Our target is a Sel1 repeat family protein from Pseudomonadota, or possibly one domain of it. The site stretches across several helices and their connecting loops, where aromatic side chains mix with polar and charged ones.

Here is the target: MRKITAEFKLAIEAYDAHDNVQAFRLMEECANEGDPAACFLAALWCKRGEGTDADPERSAFWISRLAALARRGDLDAQWNLSCMRRWGNEVIPRNVKIANRWLERAAEGGHGQAQHHLAWYYESGQYGYPIDLARANAWYERALKQEDPETLYLFAMREFRDGKPTEAAIGLLKRAAANGFSQAIYVLEEFGR

And here is the 63-residue minibinder we start from: MKILKILKKKNKKYSTKQLFVFFEIFNEPIPELEKKDEDDPETEFQIQDLIQQFDSFVSSYSE

Predicted starting complex, target first:
């Protein structure tokens, strides 16, 4: 699980308050520290000229930095590139085949969210994956072993039946809550568990 | 906007700032998905996948 950085939050707050110069300054500092989402947002704001003069070369630099992190094995960078390549955006063109390759690398490296989504794609047969329930279940098991509270919560929500949690969902929610995931605590309270 | 309606059906688990970040990060796919037929099963899957990827992002950067 990635640590929450106070600097990233401050950058978003400055952007929301329309202090774009401060927002960009703080975001670029986060990107210098190797935060993959910050690399993307710095690239986007450089391209648009938000908080800085429009600078396509600086934008490309931040995308190149993100890609270099991913090539060096940074799992969060690999996961972020998989997401960005799956959908595309102003600075990274859509390419589902490349997205799948980054997703698989992140999943193989132990990234819990990547393992969860790869399992889901095998279960659903989306994005060019075959429906393969055996592989889906194997990847789900690996995601659950990571004890990532966001992954535990996401999988728990999929174990609801008729709007109520199964015992499997309750067990997963309790594991997510034990790791401090507030959403899981609230759902457990809602159902008296 | 139909994607916003789906997010609200998740019992408003997102702050205004989180919603802003969602629409900023996904500023190109959201309009493309909004153009598509919401009854199409592939479109529905893509919307759910987008929302789950946003949930992952929000969880990484919230308290």

Every structure and outcome we discuss is a model's prediction, and none comes from an experiment. Swaps are always in the binder, and each variant is compared with the best design so far, the parent sequence. At the outset, the binder's second and third helices form the interface, and both touch the target's W87.

We begin with Q46N/S59D, and predicted binding is reduced. Both positions lie in the third helix, where Q46 rests against target W87 and S59 grazes target F181. The variant has no reliable placement on the target, so we cannot tell whether the shorter amide or the new charge is responsible.

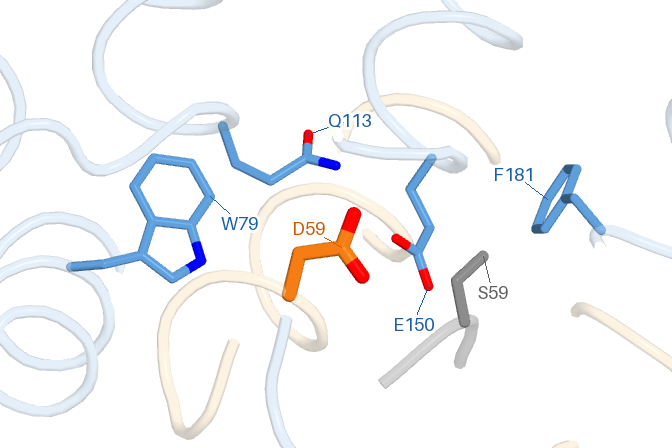
S59D is overlaid on the parent's pose, with the old side chain in gray, the new one in orange, and target W79, Q113, E150 and F181 in blue. The close-ups each come from a single predicted structure, whose polar contacts are dashed; a bond that most other predictions lack is treated as absent in the text.

Next comes N27Q/F45K, which is expected to hurt. In the parent sequence, N27 in the second helix hydrogen bonds to target E90, while F45 in the third lies against target W120, Y121, S124, Q126 and Y127. Lysine may be a poor match for that largely aromatic patch, but the model finds no convincing arrangement in which to check.

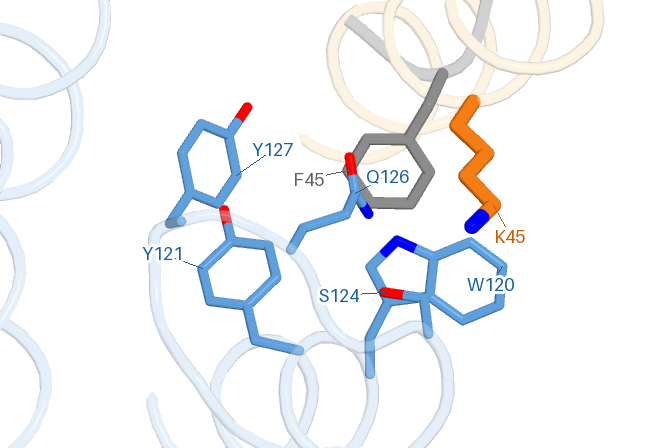
F45K is shown with target W120, Y121 and Y127.

With K13Y/Q52S, predicted binding is improved. K13, in the first helix, has no lasting contact, whereas tyrosine reaches target Y186. In the third helix, the smaller serine trades packing against target W120 for a hydrogen bond to target H117, and the binder's F57 now meets target N80. Either swap could be helping, and we carry both forward.

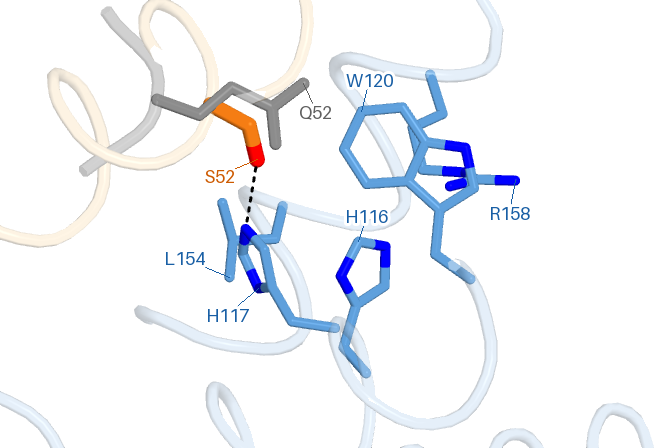
Q52S appears beside target H117, W120 and L154.

F45V/S56N is strongly disfavored by the calculation. It removes the ring at position 45 and replaces a third-helix serine that hydrogen bonds to target W79 and Q113. No dependable complex emerges, leaving lost packing and disturbed hydrogen bonds both possible.

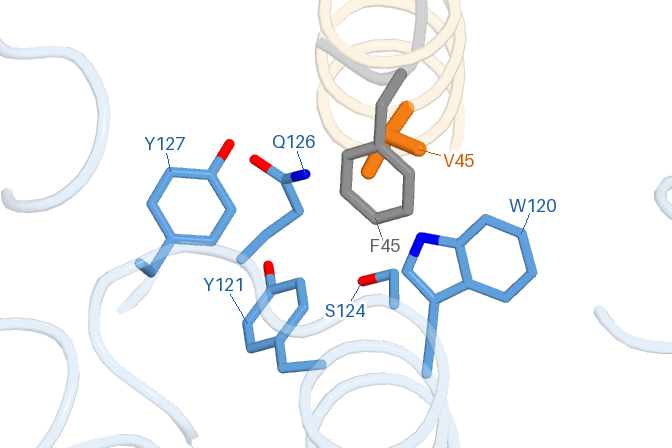
F45V is drawn with target W120, Y121 and Y127.

Now take Q18I/Q53T/E63Q, which is expected to help. Position 18 in the second helix goes from no steady contact to brushing target I12. In the third helix, T53 stays against target C83 but gives up the glutamine's hydrogen bond to target W87, and F57 picks up target M84.

At the binder's tail, E63 has a backbone hydrogen bond to target K9, while Q63 lies against target F181 and bonds to the backbone of target S182. A neutral amide may suit that spot better, though we cannot separate the three swaps. All join the parent sequence.

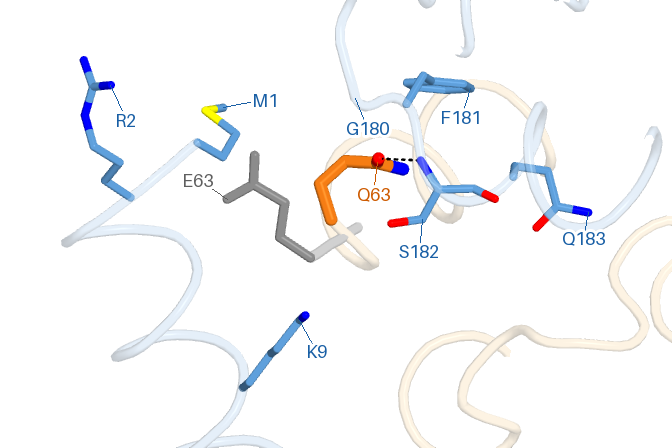
E63Q is shown with target K9, F181 and S182.

For F45L/Q46L/S60K, predicted binding is greatly reduced. These third-helix swaps alter the residue on the aromatic patch, its neighbor on target W87, and a serine that only skims the target. Without a trustworthy structure, we cannot assign the loss.

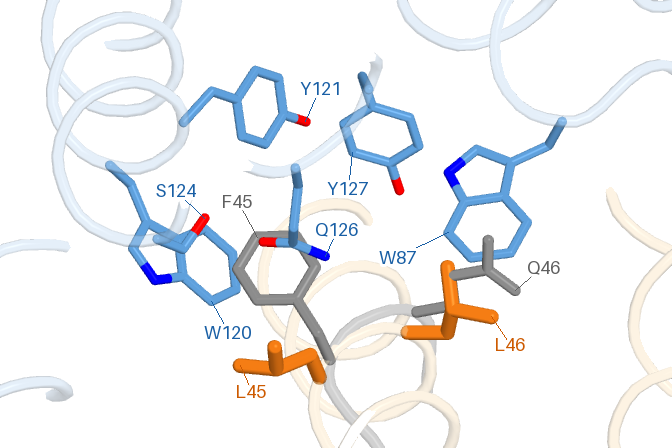
F45L and Q46L appear with target W87, W120 and Y127.

The calculation disfavors S56T/Y61R. Threonine loses the serine's hydrogen bonds to target W79 and Q113. Near the end of the third helix, Y61 contacts target F8, D35 and A37; arginine keeps F8 and turns the hydrogen bond with D35 into a salt bridge, but loses A37. The binder's K17 also loses its salt bridge to target D16. Apparently the new charge pair does not cover these costs.

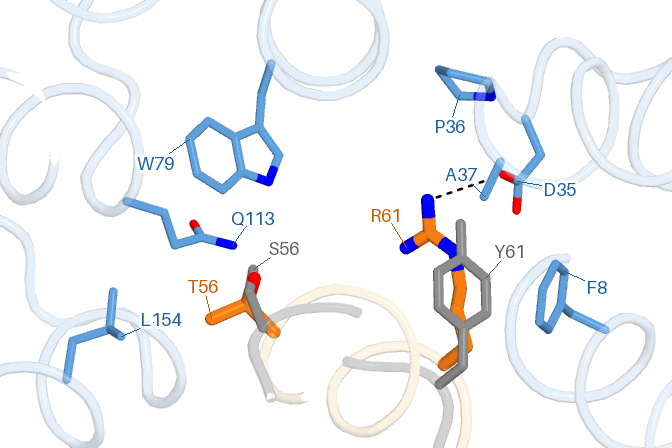
Y61R and S56T are drawn with target F8, D35, W79 and Q113.

Y14T/D49N is expected to hurt badly. Y14, in a binder loop, leans on target Q183. D49, in the third helix, sits among target aromatics and hydrogen bonds to Y121 and Y127. Asparagine is similar in size but a weaker acceptor than a carboxylate, which may matter here, although the model cannot settle on a placement and Y14 changes too.

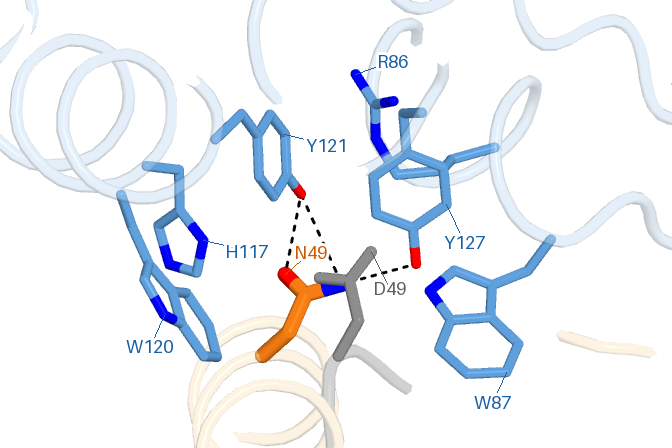
D49N is shown among target W87, H117, Y121 and Y127.

With I25V/F45H, predicted binding is sharply reduced. I25 in the second helix contacts target L41 and M84, and valine shortens it, while histidine brings a more polar ring to position 45. The modelled complex is too uncertain to show which matters.

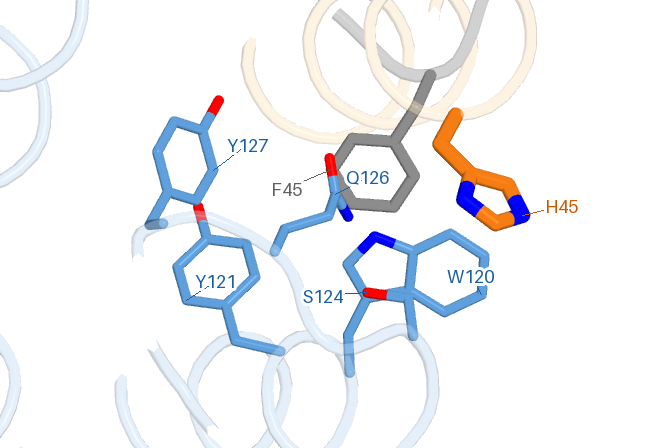
F45H appears with target W120, Y121 and Y127.

S59A/S60K is favored by the calculation. Where serine meets only target F181, alanine also reaches target Y153 and Q183, plausibly because a methyl group suits those aromatic surroundings. Position 60 makes only glancing contact before and after. Farther away, the binder's K10 engages target M157, and its N11 hydrogen bonds to target Y153. This pair goes into the parent sequence.

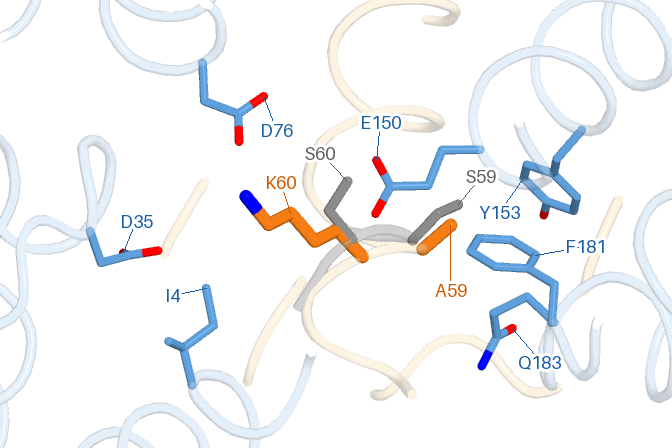
S59A and S60K are shown with target D76, E150, Y153 and F181.

What about E24D/F45L? Predicted binding is greatly reduced. The shorter acid in the second helix keeps its salt bridge to target R48. Leucine retains target S124 and Q126 but loses W120, Y121 and Y127, and the binder's Q46 leaves target W87. The interface looks thinner here, but neither swap is tested alone.

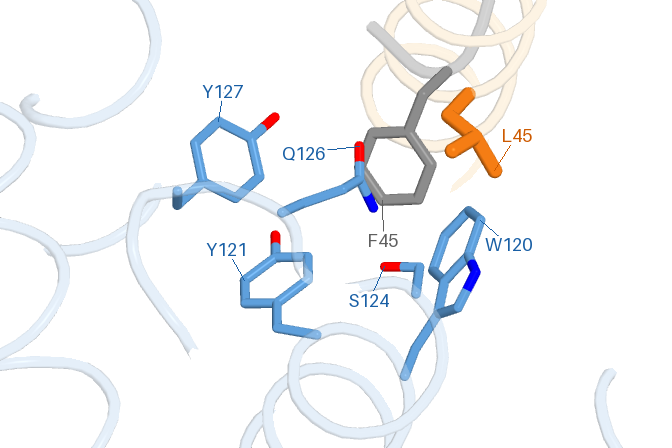
F45L is drawn with target W120, Y121, S124, Q126 and Y127.

E24D/I25V/F45L is also expected to hurt, though less severely. D24 and L45 make the contacts we just saw, while position 25 exchanges target L41 for F40 and keeps M84. Only I25V distinguishes these two variants, so valine seems to soften the loss in this setting. The parent sequence stays as it is.

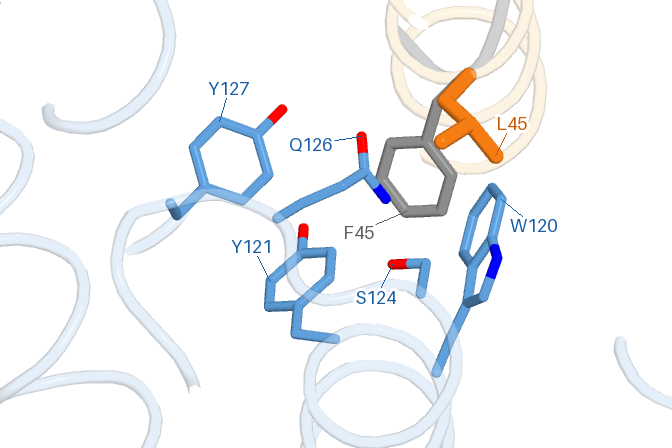
This variant's F45L appears with target W120, S124 and Q126.

The calculation strongly disfavors K9E/Q46S. The binder's K9, in the first helix, only grazes target G163 and F191, while Q46 lies on target W87. Serine may be too short to keep that contact, but with no reliable structure, the charge reversal remains a suspect as well.

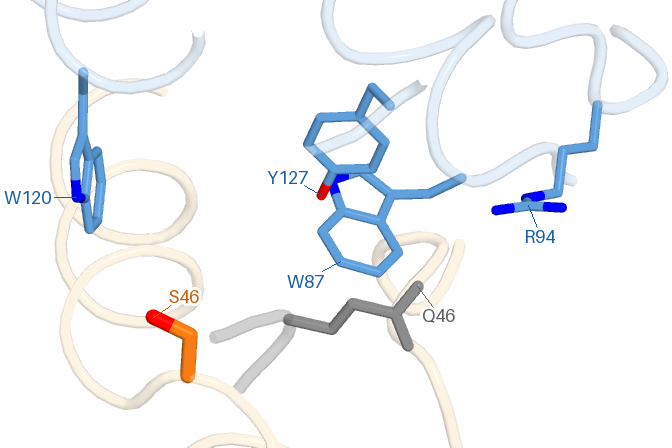
Q46S is overlaid on the parent's pose, with target W87, R94, W120 and Y127.

For F26Y/K60R/Q63N, predicted binding is reduced. In the second helix, Y26 keeps target W87 and exchanges M84 for C83. R60 gains salt bridges to target D35 and D76, but also approaches the positive charge of target R2. The shorter N63 loses the tail's hydrogen bonds. Repulsion and a looser tail may together outweigh the new salt bridges.

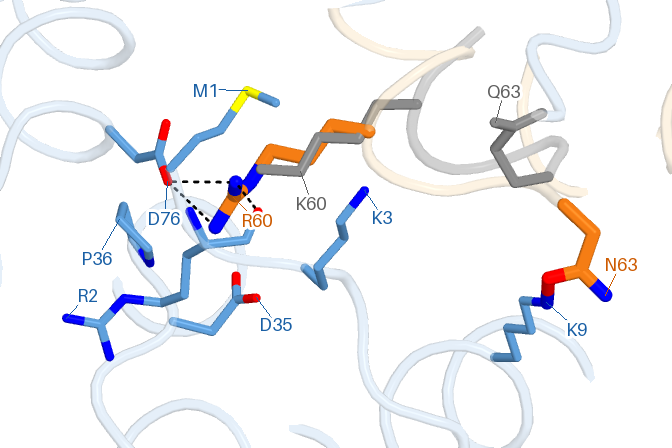
Q63N and K60R are shown with target R2, K9, D35 and D76.

Y14I/E24Y/F45I is expected to hurt a great deal. I14 loses the tyrosine's hold on target Y153 and Q183, and I45 keeps only target Q126. Y24 hydrogen bonds to target Y15 and R48 and touches L44, but gives up the salt bridge. Its new contacts seem unable to offset the combined losses.

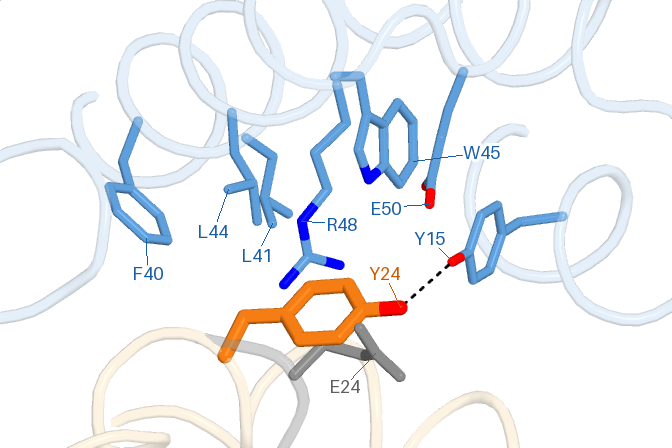
E24Y appears with target Y15, L44 and R48.

With E28F/D49L, predicted binding is much reduced. Position 28 in the second helix goes from skimming target N89 and E90 to lying against target W87. Leucine at 49 touches target W120 and Y127, but cannot make the aspartate's hydrogen bonds to H117, Y121 and Y127, and the binder shifts on the target. Together with the D49N variant, this suggests that the pocket prefers a charged acceptor despite its aromatic walls.

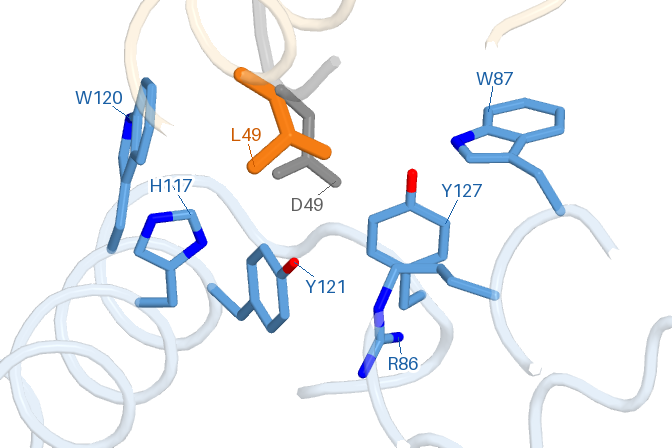
D49L is drawn among target H117, W120, Y121 and Y127.

I25D/F57L is heavily disfavored by the calculation. It puts a charge where isoleucine meets the hydrophobic L41 and M84 of the target, and removes a third-helix ring from target N80 and C83. Burying an acid is usually costly, though we have no credible complex to confirm that explanation.

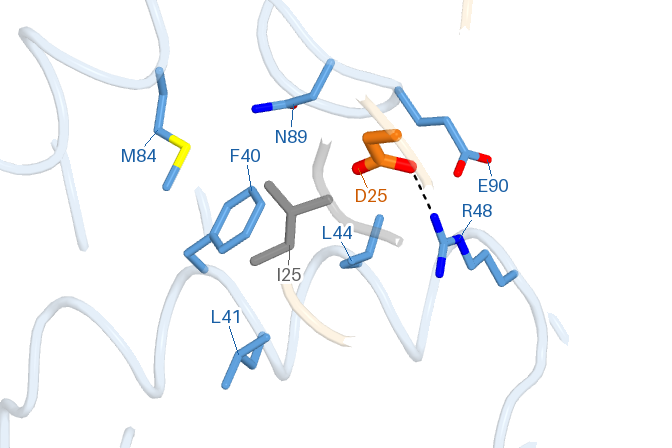
I25D is shown with target F40, L41 and M84.

Now consider K8E/F45L: predicted binding is improved, and both swaps are kept. Position 8 in the first helix has no steady contact with either charge, and L45 again keeps only target S124 and Q126. The binder's Y13 gains target M157 and a backbone hydrogen bond to target Q183, and its F26 gains target C83, while its K10 and N11 lose contacts.

These changes do not clearly explain the gain. They do warn us against blaming F45L alone for the earlier losses, since its outcome varies with the swaps that accompany it.

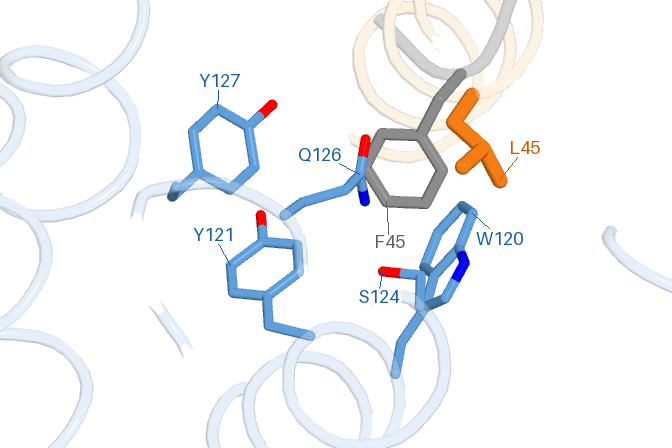
F45L appears beside target W120, Y121, S124, Q126 and Y127.

That gives us the best design overall, carrying K8E/K13Y/Q18I/F45L/Q52S/Q53T/S59A/S60K/E63Q. Its predicted binding is greatly improved over the start, and the model is confident about its interface.

Its sequence is: MKILKILEKKNKYYSTKILFVFFEIFNEPIPELEKKDEDDPETELQIQDLISTFDSFVAKYSQ

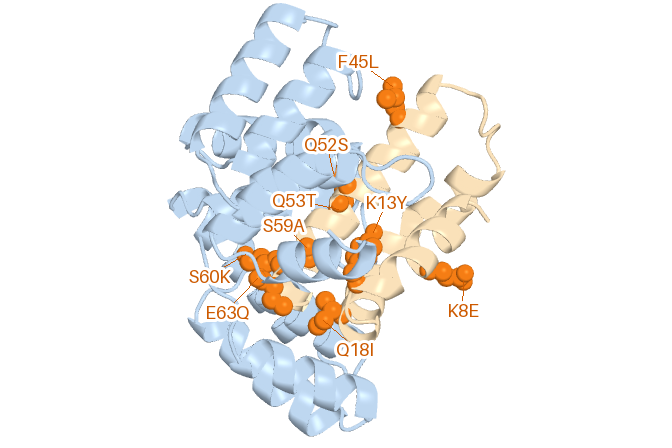
The whole final complex shows the target in pale blue and the binder in pale orange, with side chains that differ from the start as orange spheres.

So what do the predictions favor against this target? At the center, they favor aspartate at binder position 49, bonding to target H117, Y121 and Y127. Small hydroxyl side chains follow along the helix: in the best design, S52 bonds to target H117, T53 to target W87, and S56 to target W79 and Q113. Alongside them, the binder's hydrophobic I25, F26, L50 and F57 cover the target surface around L41, C83 and W87.

Toward the edges, the favored binder has tyrosines at 13, 14 and 61, glutamate at 24 facing target R48, alanine at 59 against target Y153 and F181, lysine at 60 near target D76, and glutamine at 63 reaching the target backbone. Position 45 takes phenylalanine or, in some contexts, leucine.

The calculation disfavors variants that remove the carboxylate at 49, put a charge at 25 or 45, or replace Y14, E24, Q46 or S56, and an added salt bridge is no guarantee of improvement. Because the swaps come in groups, these preferences are inferences about each position, and they are best supported in the combinations we have seen.